# Shaping a nanobody against a bacterial DUF1284 protein

Our target is a bacterial DUF1284 domain-containing protein: MTIKLRAHHLLCMLTFVGEGYTPAFVSNFEEVIWSIKRGEALVKIVQGPDDLCSPLFKEAVCHCHDPSVLLRDERAAADLGVLLELAIGPGESLLLTEDVLQTLRRSFADGTIRSACLDCQWKPLCDTVAERSFHGTRLLQ

Our starting binder is a nanobody: QLQLVESGGGLVQAGGSMRLSCAASRNIKGYYMGWHRQAPGKQRELVAKILSGFTNYADSVKGRFTISRDNTKNTVYLQMNSLKVEDTAVYYCAATSLRSLQKYWGQGTQVTVSS

Co-folded model of the target and the binder:
Amino acid sequence: MTIKLRAHHLLCMLTFVGEGYTPAFVSNFEEVIWSIKRGEALVKIVQGPDDLCSPLFKEAVCHCHDPSVLLRDERAAADLGVLLELAIGPGESLLLTEDVLQTLRRSFADGTIRSACLDCQWKPLCDTVAERSFHGTRLLQ
Amino acid sequence: QLQLVESGGGLVQAGGSMRLSCAASRNIKGYYMGWHRQAPGKQRELVAKILSGFTNYADSVKGRFTISRDNTKNTVYLQMNSLKVEDTAVYYCAATSLRSLQKYWGQGTQVTVSS
């Protein structure tokens, strides 16, 4: 199966513990996580609205094209591209195997792929999750 | 199609060292690379794996074996030190794509550790 994600949402998945903008957003996020956990998920990197953003579109507030969100995407894509030695950006695909997810978690925990997190309102939560070895994240449950 | 060719195996005395090489037919960037082994009568088991400098080892080889790679030569190495008779096996190189379900195996190289 193929899941469409913008680049910085790849990082958000690693630390997702059921906290988010709205109940609809959280419920949708959990559904996407379940799709990934059922098997090796193929993710297509997109610019703008992705499979996580859909509930926010209906709530008349969509930040998908805000300059700050686009910058987070660029930073995430650059960090992941260096880490994986692979082009990561809109139009590219990545297979989220357990081996890949482990590599992402280890790199997230050591801070090397967190340029997108610098101005994120969720950074303190994500810091705590990484310090606790991603305990309680939906991806690990 | 990615082709993998192992070399460097052979006979070695217990306590000795050996380095295995795995040459790839094209760029190994974008692949999770690894070594597996299969002893007579046993199932194939993971020995070591590497992605972008992140390594993982089977408990039985930690501290003795080191996986590394050279992207300019499209080659992955397994340095095996302090070899034991129980390390005797056919060693296989494996590559798993980061973009698909494709997995590639080499033909294997025999390592025999004598006491």

Numbering runs sequentially along each chain, rather than by an antibody scheme. Every complex we discuss is a computed model, and every outcome is a prediction drawn from those models, with nothing measured.

The site has two sides. On one, the nanobody's CDR3 loop meets target leucines L84, L86 and L95, with acidic E92 nearby. On the other, CDR1 and CDR2 face a target helix carrying D99, T103, R106 and S107. We compare each variant with the parent sequence, meaning the best design up to that point.

## The leucine patch and the helix aspartate

We begin with L98F in CDR3, which ranks worse than the parent sequence. The binder's leucine rests against target L84 and L86, while its backbone hydrogen bonds to that of target L95. The phenylalanine variant cannot be placed reliably on the target, so we have no new contacts to explain the drop.

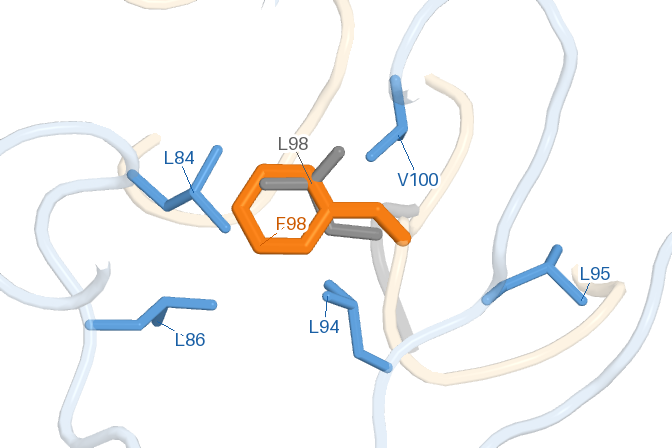
L98F is shown with the old side chain in gray, the new one in orange, and target L84, L86, L94, L95 and V100 in blue. Only one of the repeated predictions is pictured each time, with dashes for its possible hydrogen bonds; only those that persist from model to model count as bonds in the text.

K49H, in CDR2, is predicted to diminish binding. The lysine forms a salt bridge with target D99. Histidine is shorter and mostly uncharged at neutral pH, so it probably cannot sustain that pairing, although this model is too uncertain to confirm it.

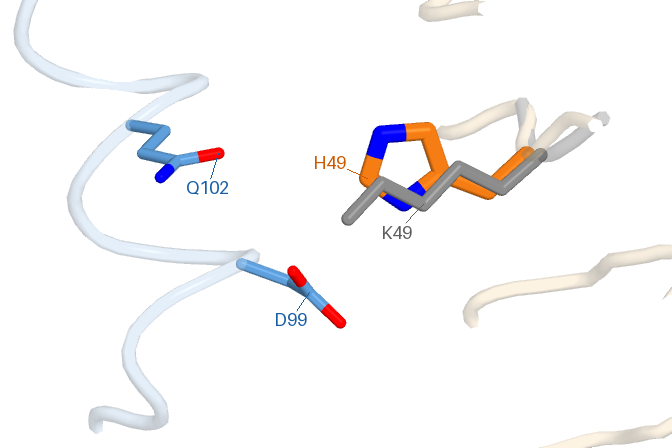
K49H appears with target D99 and Q102.

Back in CDR3, L101P ranks better and becomes the parent sequence. The leucine lies against target E40 and L95, whereas proline only grazes L95. The contacts alone do not explain the gain. Proline restricts the backbone, so it may steady a useful loop shape.

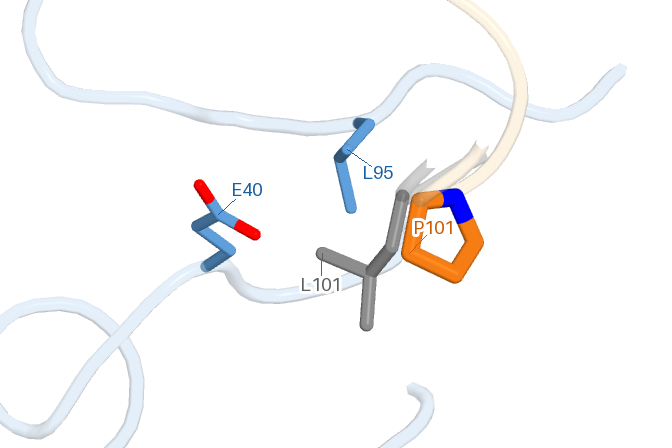
L101P appears with target E40 and L95.

With that proline in place, L98F again ranks worse. This time we can follow the ring: it keeps the leucine's contacts and adds target L94 and V100. Elsewhere, binder Y32 gains a hydrogen bond to target T103, and target E85 trades a hydrogen bond from binder N71 for a salt bridge with binder R69. The extra contacts bring no advantage, perhaps because a bulky, rigid ring fits this patch less comfortably than leucine.

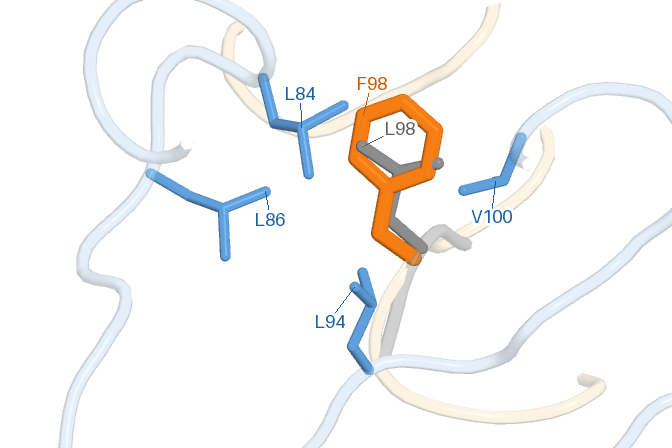
L98F is shown among target L84, L86, L94 and V100.

## Around target E85

S52T, in CDR2, leaves the ranking about where it is, and we keep serine. Serine touches target L83 and hydrogen bonds to its backbone. Threonine, with its added methyl group, leans on target L84 and E85 instead, and binder Y32 picks up its bond to target T103. The gains and losses may simply cancel.

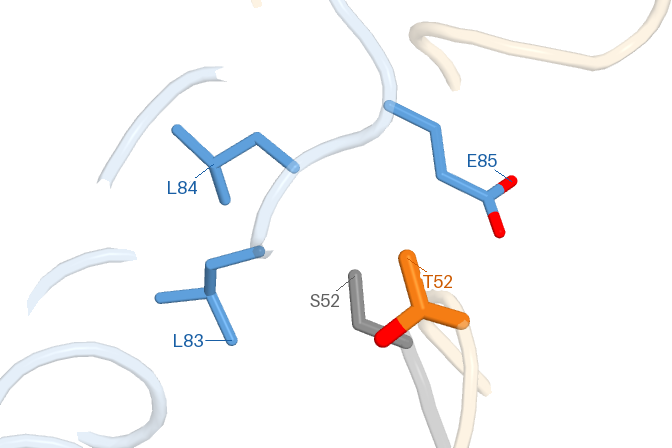
S52T appears with target L83, L84 and E85.

The CDR1 replacement K29R also ranks about level and is not carried forward. Both side chains touch target E85, and arginine adds a salt bridge. Such a pair may be worth little where water competes for the charges.

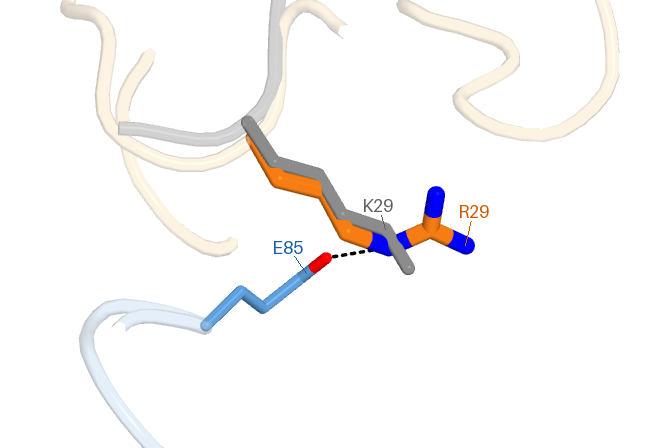
K29R is shown beside target E85.

## CDR3 and the target strand

R99H is predicted to diminish binding. The binder's arginine does several jobs: it lies against target L86, hydrogen bonds to the backbone of target A87 and S93, and forms a salt bridge with target E92. The histidine variant yields no dependable arrangement, but a shorter, largely neutral side chain seems unlikely to do all that.

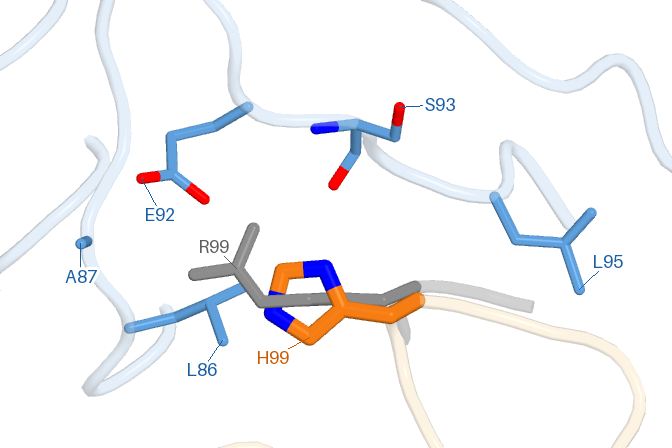
R99H appears with target L86, A87, E92, S93 and L95.

At the same position, R99Y ranks far worse. Its placement is also unresolved, so we reason from chemistry. Tyrosine has no positive charge for target E92, and its lone hydroxyl is probably a poor substitute for arginine's fan of hydrogen bond donors.

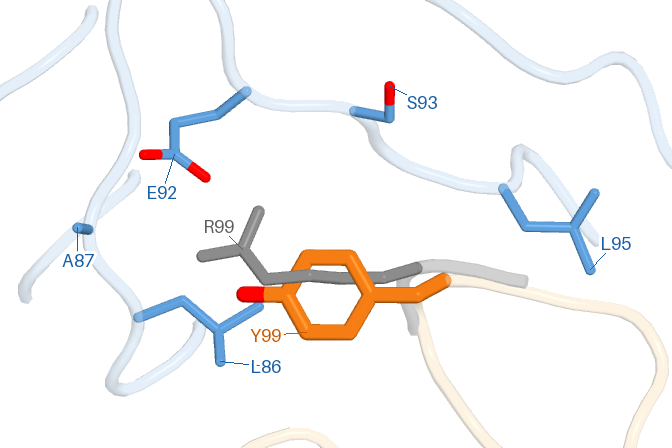
R99Y appears with target L86, A87, E92, S93 and L95.

S97G makes little difference to the ranking, so the parent sequence stands. The serine only brushes target L95, and glycine makes no lasting contact, while binder Y32 gains its bond to target T103. This CDR3 side chain apparently contributes little.

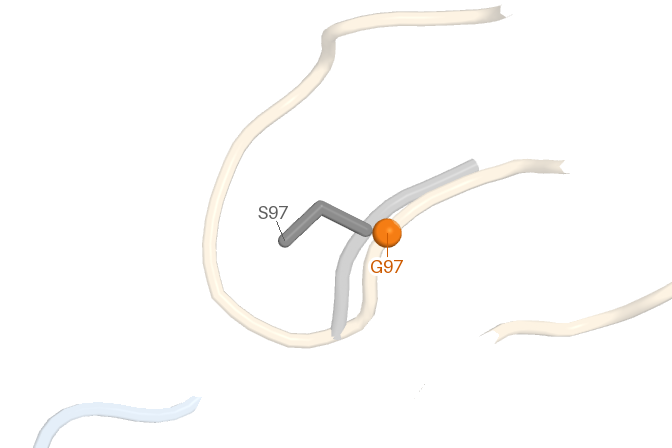
S97G is shown with no target residue near enough to draw.

## CDR2 along the target helix

With F54N, the ranking stays about the same, and we retain phenylalanine. The ring covers target T103, R106 and S107, while asparagine reaches only T103. Binder Y32 again gains its bond to target T103, which might compensate, or the ring may matter less than its footprint suggests.

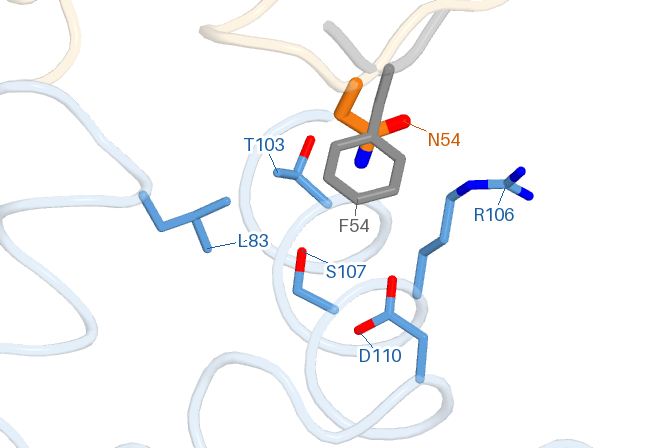
F54N is shown with target L83, T103, R106, S107 and D110.

Next door, G53R is predicted to boost binding, and it joins L101P in the parent sequence. Glycine has no side chain and holds no stable contact with the target. Arginine reaches out to hydrogen bond with target S107 and T112 and forms a salt bridge with target D110. The likely benefit is that a long, positive side chain extends the interface to an acidic residue previously left unpaired.

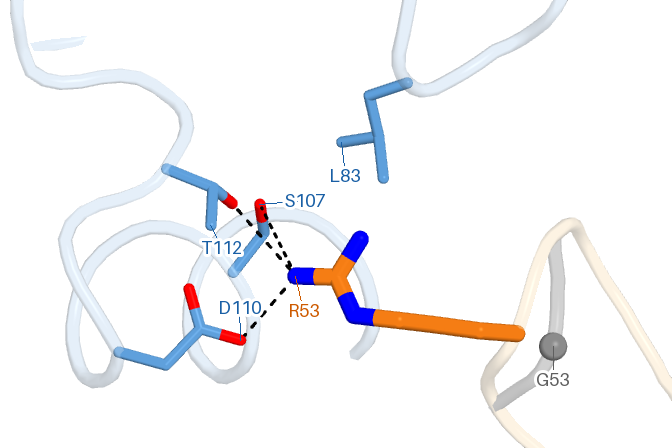
G53R is shown with target L83, S107, D110 and T112.

## Around target E92

On this new parent sequence, R99Y again ranks far worse. Now there are contacts to examine. Tyrosine still touches target L86, but loses the salt bridge to target E92 and the bonds to the backbone of target A87 and S93. Binder N56 also loses a hydrogen bond to target R106. Nonpolar contact alone seems insufficient here.

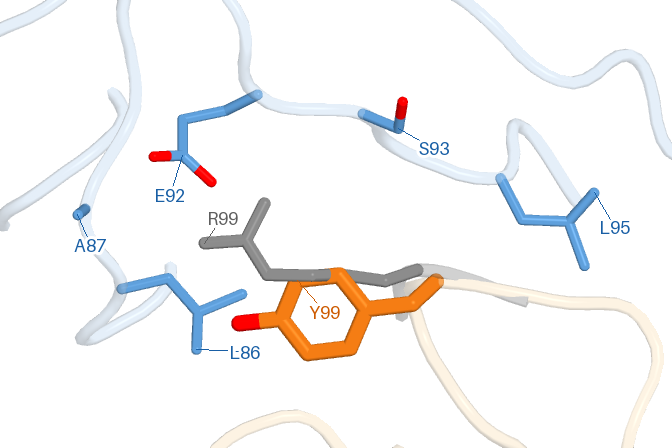
R99Y is shown against target L86, A87, E92, S93 and L95.

R99H, on the same parent sequence, ranks worse. Histidine preserves the contact with target L86 and the bond to the target S93 backbone, but gives up A87 and E92. Keeping part of the polar network may be why it suffers less than tyrosine. Arginine stays.

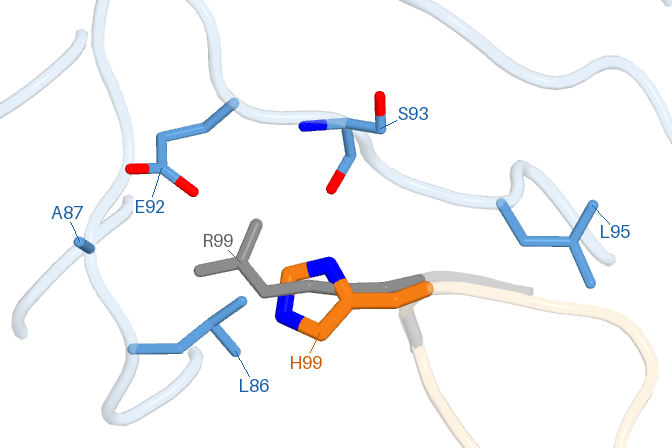
R99H is shown against target L86, A87, E92, S93 and L95.

## Target D99 to T103, and the edge of CDR3

In CDR1, Y32W is predicted to diminish binding. Tyrosine rests on target D99 and hydrogen bonds to target T103, and tryptophan keeps only the D99 contact. CDR2 is affected too: binder L51 loses target T103, binder F54 loses target S107, and binder S52 shifts its packing from target L83 to E85. The larger ring may be pushing its neighbours out of position.

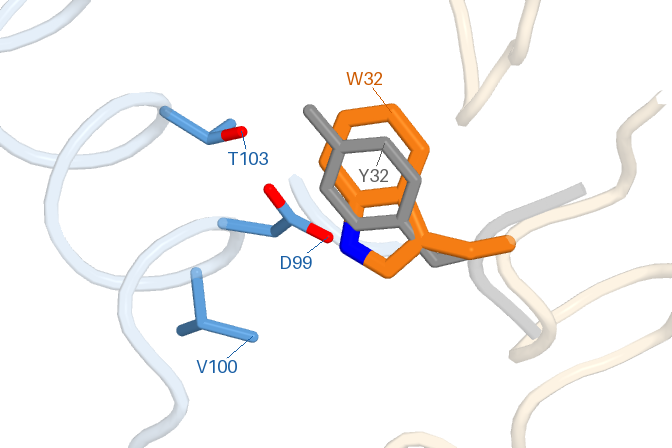
Y32W appears with target D99, V100 and T103.

Y32L ranks better, and we carry it into the parent sequence. Leucine also keeps target D99 and gives up the hydrogen bond, so that loss cannot be what separates it from tryptophan. Here, however, binder L51 gains a contact with target V100. Size is a plausible explanation for both results, with a smaller side chain letting CDR2 settle against the helix and a larger one crowding it.

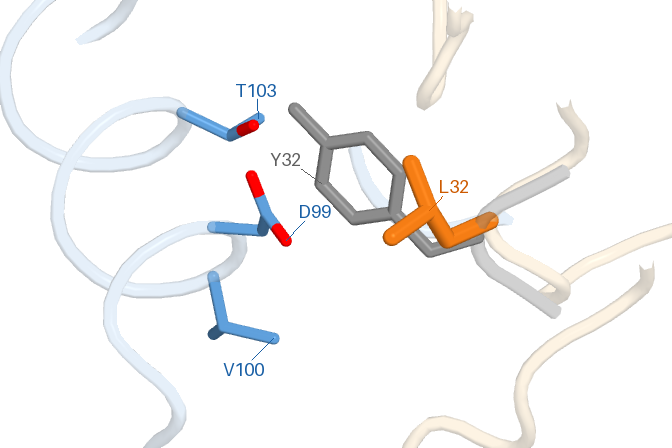
Y32L appears with target D99, V100 and T103.

The CDR3 replacement K103E ranks about even with the parent sequence and is not kept. Neither side chain engages the target consistently, which probably explains why reversing the charge matters so little.

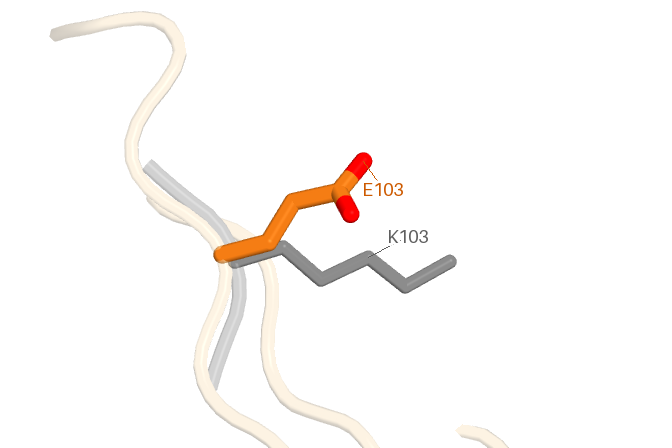
K103E is shown with no target residue close enough to include.

L51H, in CDR2, ranks worse. Leucine sits against target V100 and T103. Histidine keeps T103 and hydrogen bonds to it, but loses V100. Elsewhere, binder R53 gains a hydrogen bond to target S107, and binder R69 a salt bridge with target E85. These polar additions apparently do not make up for the leucine's nonpolar fit.

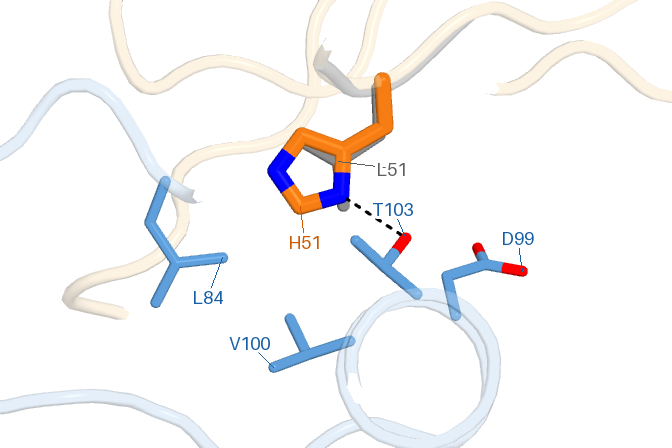
L51H appears with target L84, D99, V100 and T103.

## The whole interface

The best design overall carries Y32L+G53R+L101P: QLQLVESGGGLVQAGGSMRLSCAASRNIKGYLMGWHRQAPGKQRELVAKILSRFTNYADSVKGRFTISRDNTKNTVYLQMNSLKVEDTAVYYCAATSLRSPQKYWGQGTQVTVSS

It ranks far better than the starting nanobody, although confidence in its predicted interface is only moderate.

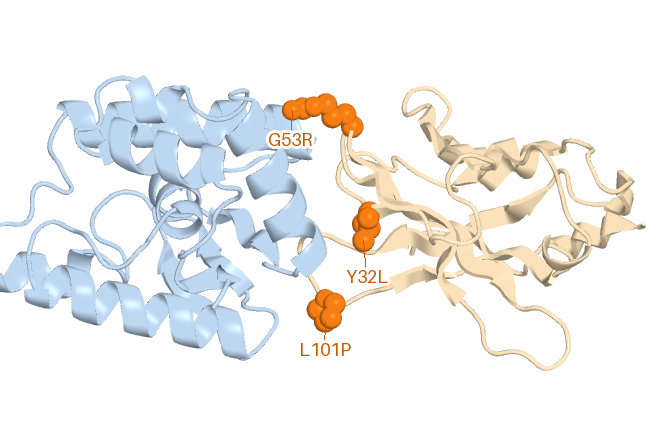
The whole complex has the target in pale blue and the binder in pale orange, with side chains that differ from the start as orange spheres.

So what does this target want from a binder? On the strand side, the predictions favor arginine at binder position 99, where it pairs with target E92 and bonds to the target backbone. They prefer leucine to phenylalanine at binder position 98, against the target's leucines, and proline at position 101, possibly for loop shape.

Along the helix, they favor long, positive side chains opposite the aspartates, with binder K49 facing target D99 and binder R53 facing target D110. They also favor leucines at binder positions 32 and 51, against the surface formed by target D99, V100 and T103. Binder positions 29, 52, 54, 97 and 103 each tolerate the one replacement tried, without benefit.

The predictions argue against larger rings at binder positions 32 and 98, histidine at 49, 51 or 99, and above all tyrosine at 99. They favor side chains whose size and charge suit the local surface, even over alternatives that make more contacts.